User: The target is a DUF2147 domain-containing protein from Sphingomonadales: MKRISMAAACALACMGVSQTARAQSGVLGRWLTDDGAGVVKIESCGRTLCGKLVSVRDPKAPDRDINNPDPDKRQRPLVGISILTGLVRDDDGWGDGRVYDPKAGRSYRASISLAEDGRLDVTGCVLFLCRTKHWTRLEEKSG

The starting nanobody, numbered sequentially rather than by an antibody scheme, is: QVQLQESGGGLVQPGGSLRLSCAASGTFFDDSELGWYRQAPGKERELVASIYGDGITYYAESVEGRFTISRDNVKNTLYLQMNSLKPEDTAMYYCRDITRNSWGQGTQVTVSS

The two are predicted to dock like this:
């Protein structure tokens, strides 16, 4: 099997690279959380993905991160806090990250992936107990 | 700090149109999400439409295709064009700088024959 597989290896690498690039670009952007209360912007942060809370749409939500377990962080504005951190590429998406829920004041081990319907599957786990939520992409309207 | 004042509400027949305006006493920040909310009698206040400084918009499903949000950062004014109005659109409408959590006092829209 001593075929000059340079072209074949290149083709496989290109296909693999194309799949990875599409998956990465597919999860970037602004996402409406499942309860409609906030908007998270996902972007590249070095070799990982991160997501910041860029909007708190629920009129009853507090202005500040009042439920944070760290008392020194409770006065910070909710807009601008990190919701997703440390997500690294894996087989089906991005994993081994953290998701922070400011309502509960708790962080969970996180993974995300793009669903077939264009929603974002956001999975948070405590030990082996996991819950997946579905976020909706905010779409720019043609002007 | 920043004061918001809505105008353009009123009584209109079903199928009619209204344009709401929201004037800011200061300057809207370029990075703010601005929005229109409404509250019908006996209901909770809900987001109707919003817009970012880069032009990305959001519309509630109940108004998509009928309402258009826009902003004029030179005039510091937020607009809501409301077309094909229905009785279900009857509510007090509020302007909000969502990012800074500043509210206007509201303008009444009544859609009735």
């Amino acid at each position: 099997m001593k075929r000059i597989s340079m072209a074949a290896a290149c083709a496989l690498a290109c296909m693999g690279v194309s799949q990875t690039a599409r998956a990465q670009s597919g999860v970037l952007g602004r996402w409406l959380t499942d309860d409609g209360a906030g908007v998270v912007k996902i972007e590249s942060c070095g070799r990982t993905l991160c997501g910041k809370l860029v909007s708190v749409r629920d009129p009853k939500a507090p202005d500040r991160d009042i439920n944070n377990p760290d008392p020194d962080k409770r006065q910070r504005p909710l807009v601008g806090i990190s919701i997703l951190t440390g997500l690294v590429r894996d087989d089906d998406g991005w994993g081994d990250g953290r998701v922070y829920d400011p309502k509960a004041g708790r962080s969970y081990r996180a993974s995300i992936s793009l669903a077939e319907d264009g929603r974002l599957d956001v999975t948070g786990c405590v030990l082996f107990l996991c819950r997946t939520k579905h976020w909706t992409r905010l779409e720019e309207k043609s002007g | 700090q920043v004061q918001l004042q809505e105008s353009g509400g009123g009584l209109v027949q079903p199928g009619g149109s209204l344009r709401l305006s929201c004037a800011a006493s200061g300057t809207f920040f370029d990075d703010s999400e601005l929005g229109w909310y409404r509250q019908a009698p006996g209901k909770e206040r809900e987001l109707v439409a919003s817009i970012y400084g880069d032009g990305i918009t959001y519309y509630a499903e109940s108004v998509e295709g009928r309402f258009t949000i826009s902003r004029d950062n030179v005039k510091n004014t937020l607009y809501l064009q409301m077309n094909s109005l229905k009785p279900e659109d009857t509510a007090m409408y509020y302007c909000r700088d969502i990012t800074r959590n500043s509210w206007g006092q509201g303008t009444q829209v009544t859609v009735s024959s």

Advisor: All structures and effects on binding described here come from computational prediction, not laboratory measurement.

User: What does I56->N in the binder's CDR2 do?

Advisor: It is predicted to be deleterious. Binder I56 rests against target E140, and with asparagine the nanobody cannot be placed reliably. A nonpolar side chain may suit this spot better, so the starting sequence remains the working design.

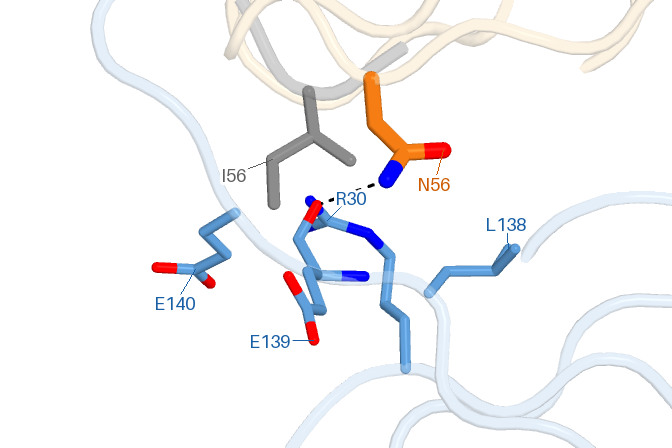
I56->N beside target R30, L138, E139 and E140, with the old side chain gray, the new one orange and target residues blue. The close-ups each come from a single predicted structure, whose polar contacts are dashed; the text follows the consensus of the predictions, so the two can differ.

User: And S50->E, also in CDR2?

Advisor: The modelled interface deteriorates sharply. Binder S50 hydrogen-bonds to target R57, whereas the mutant has no dependable binding mode. Although glutamate complements arginine in charge, it may be too long for the space serine fills.

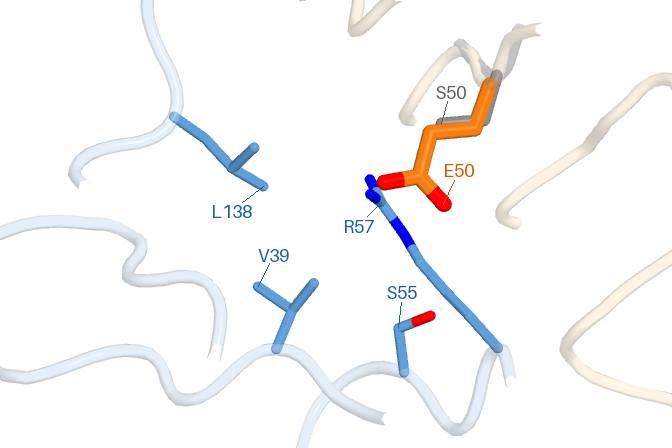
S50->E overlaid on the earlier pose, with target V39, S55, R57 and L138.

User: How does Y58->I in CDR2 fare?

Advisor: It is predicted to be strongly deleterious. The ring of binder Y58 lies against target R57 and L138, and no convincing complex emerges with isoleucine. A branched side chain is probably a poor substitute for a flat aromatic face next to arginine.

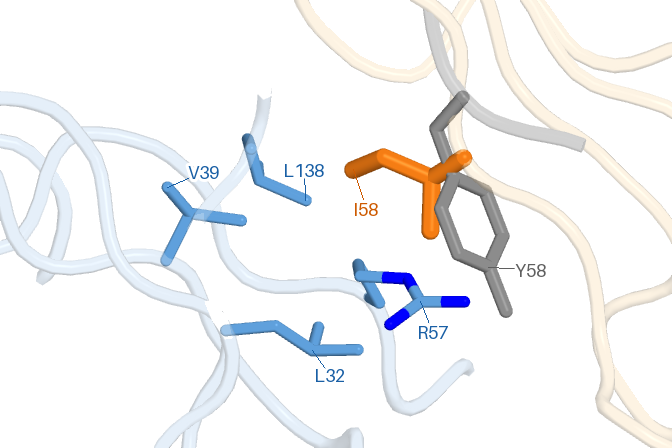
Y58->I with target L32, V39, R57 and L138.

User: What about I56->V + I98->N, in CDR2 and CDR3?

Advisor: The modelled interface improves greatly, and this mutant becomes the working design. Where binder I56 met only target E140, valine reaches L138, E139 and E140. Binder position 98 trades its contact with target R57 for a backbone-to-backbone hydrogen bond with target V56.

Elsewhere, binder Y52 gains contact with target L138, and binder T99 hydrogen-bonds to the backbone of target V54. The loops may be settling more closely, but neither mutation can be credited alone.

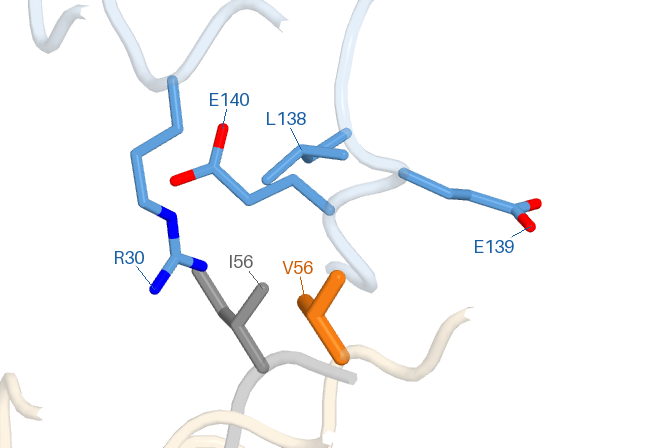
I56->V with target R30, L138, E139 and E140.

User: What happens with E33->Q in CDR1?

Advisor: The prediction is strongly deleterious. Binder E33 sits against target S55 and R57, hydrogen-bonding to the first and forming a salt bridge with the second. Glutamine has nearly the same shape, yet leaves the binding mode uncertain, which suggests that the negative charge matters.

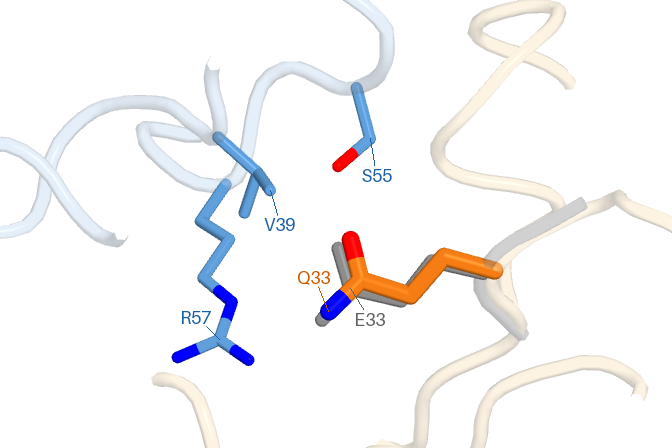
E33->Q superposed on the earlier pose, with target V39, S55 and R57.

User: And D54->T in CDR2?

Advisor: The modelled interface deteriorates markedly. Binder D54 forms a salt bridge with target R30, while threonine only grazes G143 at the target's C-terminus. Losing the charge pair is the likely cause.

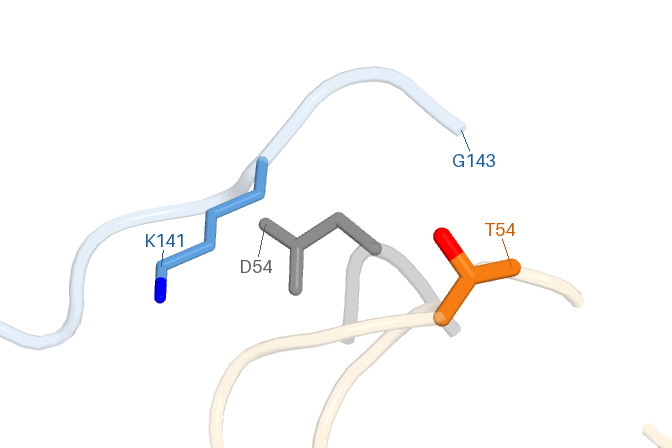
D54->T with target K141 and G143, the earlier binder overlaid on the new pose.

User: What does Y58->A do?

Advisor: It is predicted to be deleterious. In the working design, binder Y58 leans on target R57, which alanine hardly reaches. Binder N98 picks up a contact with target V56, but that apparently does not make up for the missing ring.

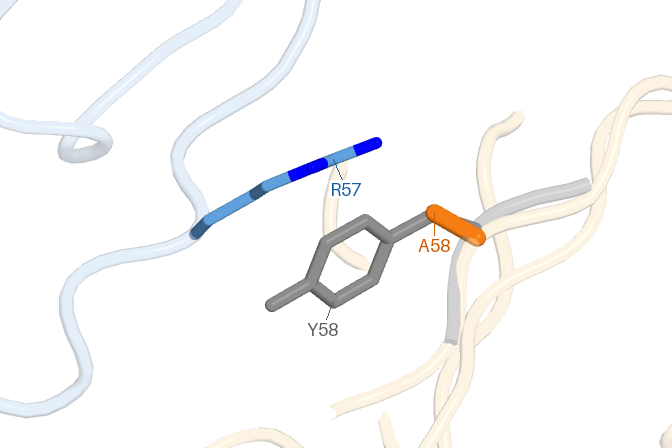
Y58->A beside target R57.

User: And Y58->W?

Advisor: This mutation is predicted to be beneficial and joins the working design. Tryptophan keeps tyrosine's contact with target R57 and extends to L138. Together with the isoleucine and alanine mutants, this suggests that the site favors a broad aromatic surface.

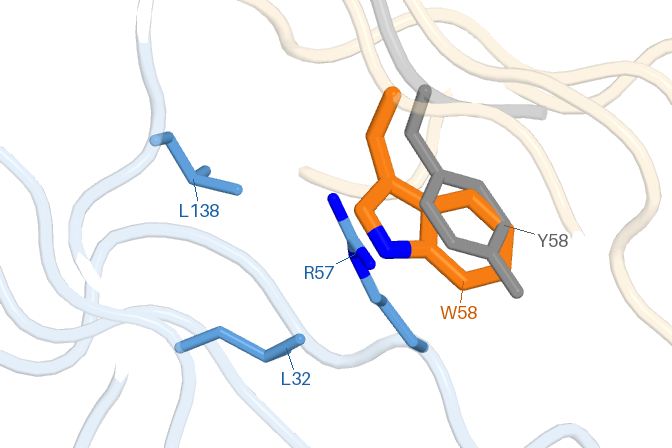
Y58->W with target L32, R57 and L138.

User: How about Y52->R + V56->F, both in CDR2?

Advisor: The modelled interface deteriorates severely. Binder Y52 touches target R30 and L138 and hydrogen-bonds to S55, while binder V56 nestles against target R30 and L138 through E140. The mutant has no trustworthy placement. Arginine might be repelled by target R30, and phenylalanine might be too bulky, but their effects cannot be separated.

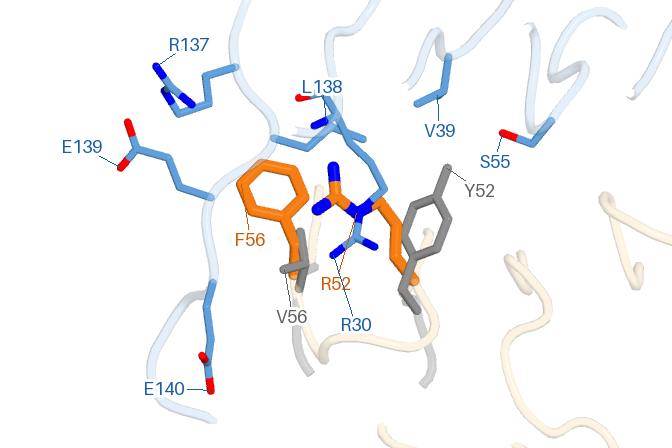
Y52->R + V56->F overlaid on the earlier pose, with target R30, V39, S55 and R137 through E140.

User: What is the effect of W58->Q?

Advisor: It is predicted to be highly deleterious. Binder W58 lies across target R57 and L138, and glutamine still meets both, now hydrogen-bonding to R57. The contacts alone do not explain so large a loss, though it fits a preference for an aromatic ring here.

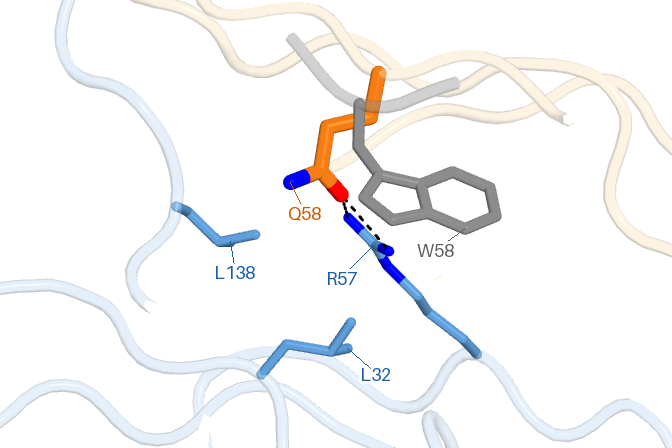
W58->Q with target L32, R57 and L138.

User: And R96->H + N101->W in CDR3?

Advisor: The modelled interface deteriorates substantially. Binder R96 hydrogen-bonds to the backbone of target V56 and R57, whereas histidine makes no lasting contact. At binder position 101, a hydrogen bond to target D63 gives way to tryptophan packing against target V56, A61 and D63. Binder N98 also gains contact with target V56. The added packing seems not to repay the lost hydrogen bonds, though either mutation could be responsible.

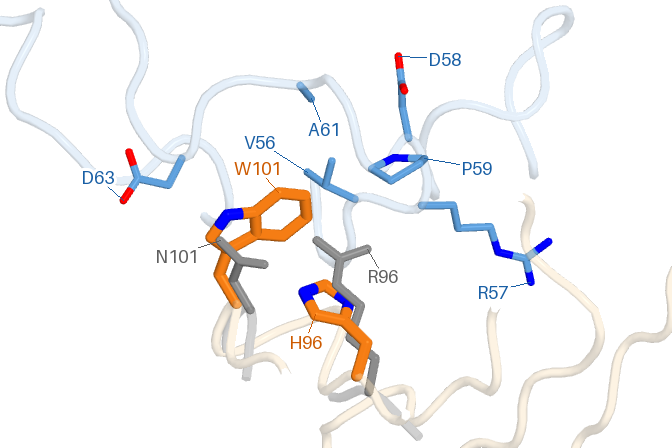
R96->H + N101->W with target V56 through P59, A61 and D63.

User: What about R96->V by itself?

Advisor: It is predicted to be strongly deleterious. Valine's side chain cannot replace arginine's hydrogen bonds to the backbone of target V56 and R57, and the complex is no longer well defined. Arginine's reach and hydrogen-bond donors probably both matter, which would also fit the histidine mutant.

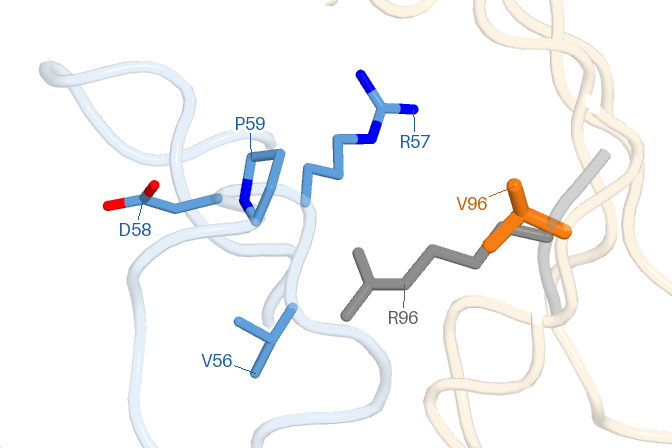
R96->V with target V56, R57, D58 and P59.

User: How does T57->V in CDR2 fare?

Advisor: It is predicted to be neutral, so the working design keeps threonine. Binder T57 only brushes target E139 and K141, while the similarly sized valine rests on K141. The hydroxyl seems to contribute little.

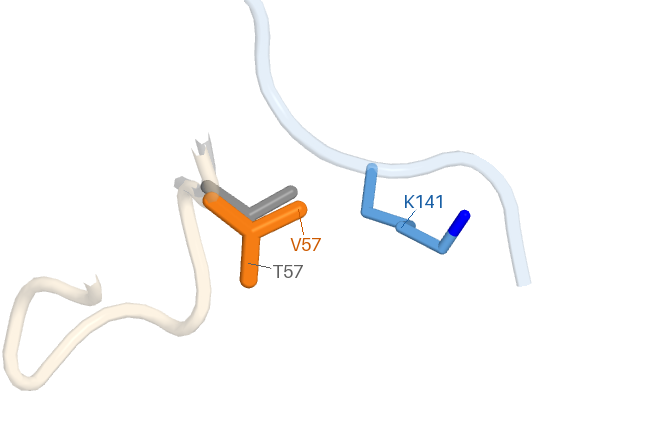
T57->V beside target K141.

User: What does Y52->W do?

Advisor: The modelled interface improves, and the mutation is carried forward. Tryptophan gives up tyrosine's hydrogen bond to target S55 but still touches that residue, retains target R30 and L138, and adds V39 and V54. Covering this partly hydrophobic patch on the target's strands plausibly outweighs the lost bond.

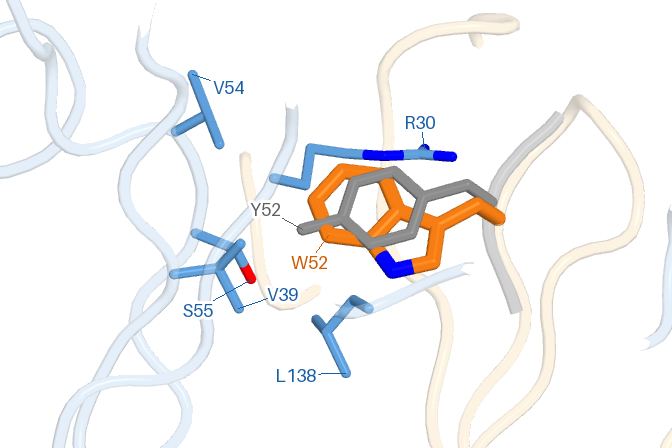
Y52->W with target R30, V39, V54, S55 and L138.

User: And E33->K?

Advisor: A strongly deleterious effect is predicted. Binder E33 pairs with target R57 and hydrogen-bonds to S55, while lysine yields no reliable arrangement of the two proteins. It would bring like charges together, and since neutral glutamine also fares badly, the position appears to need an acid.

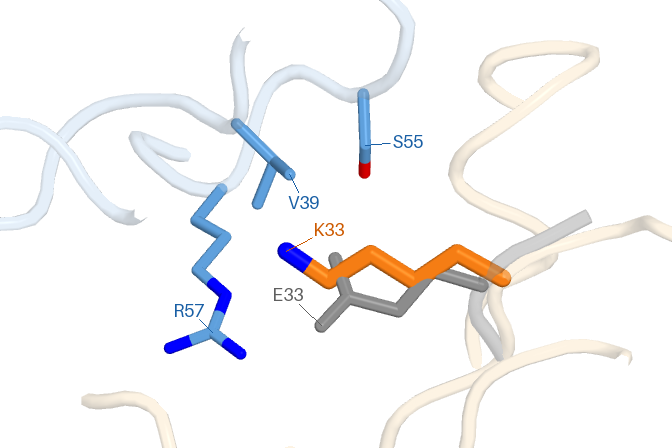
E33->K superposed on the earlier pose, with target V39, S55 and R57.

User: What about F29->S in CDR1?

Advisor: The prediction is neutral, and the working design stays as it is. Neither side chain makes sustained contact with the target. A salt bridge between binder E64 and target K141 disappears without evident cost, so it may be dispensable.

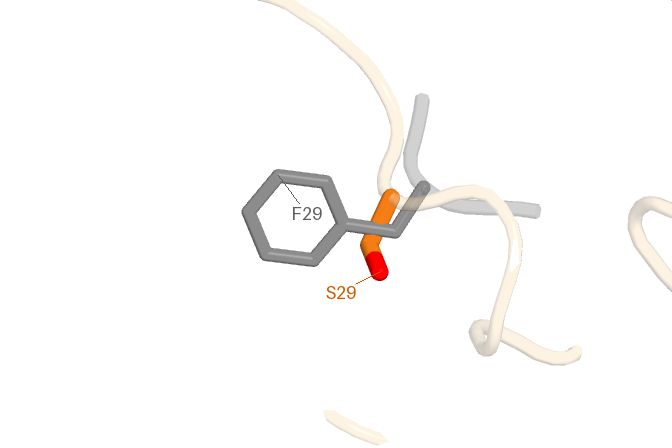
F29->S, with no target residue near enough to draw.

User: Which design comes out best overall?

Advisor: The one carrying Y52->W + I56->V + Y58->W + I98->N. Its interface is modelled with confidence and is greatly improved over the start. Its sequence is: QVQLQESGGGLVQPGGSLRLSCAASGTFFDDSELGWYRQAPGKERELVASIWGDGVTWYAESVEGRFTISRDNVKNTLYLQMNSLKPEDTAMYYCRDNTRNSWGQGTQVTVSS

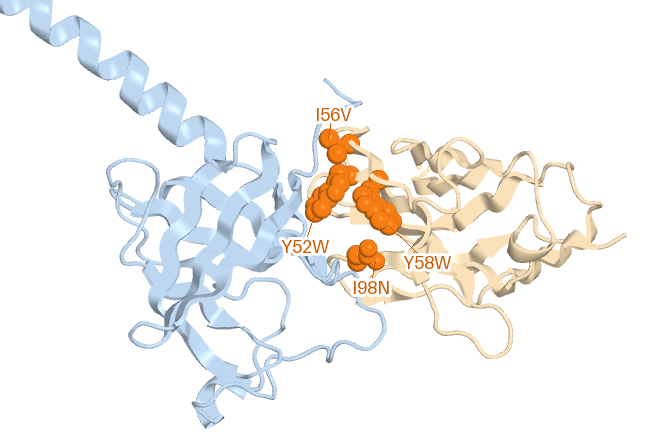
The whole final complex, with the target pale blue, the binder pale orange and side chains that differ from the start as orange spheres.

User: What does this target want from a binder?

Advisor: The predictions favor surrounding target R57 with an acid at binder position 33, a small hydrogen-bonding serine at 50 and an aromatic ring, preferably tryptophan, at 58. Around target R30, V39 and L138, they favor aspartate at binder position 54, tryptophan at 52 and a modest nonpolar side chain such as valine at 56.

In CDR3, binder R96, N98 and T99 hydrogen-bond to the target backbone at V54, V56 and R57, and binder N101 to target D63, although N98 and valine 56 are supported only as a pair. The framework adds contacts that no mutant probes directly: binder Y37, L47 and W103 around target R57 and P59, and binder E44 with target K60.

The predictions argue against removing the binder's negative charges at 33 and 54, placing glutamate at 50 or asparagine at 56, shortening R96, or giving up the ring at 58, even for a new hydrogen bond.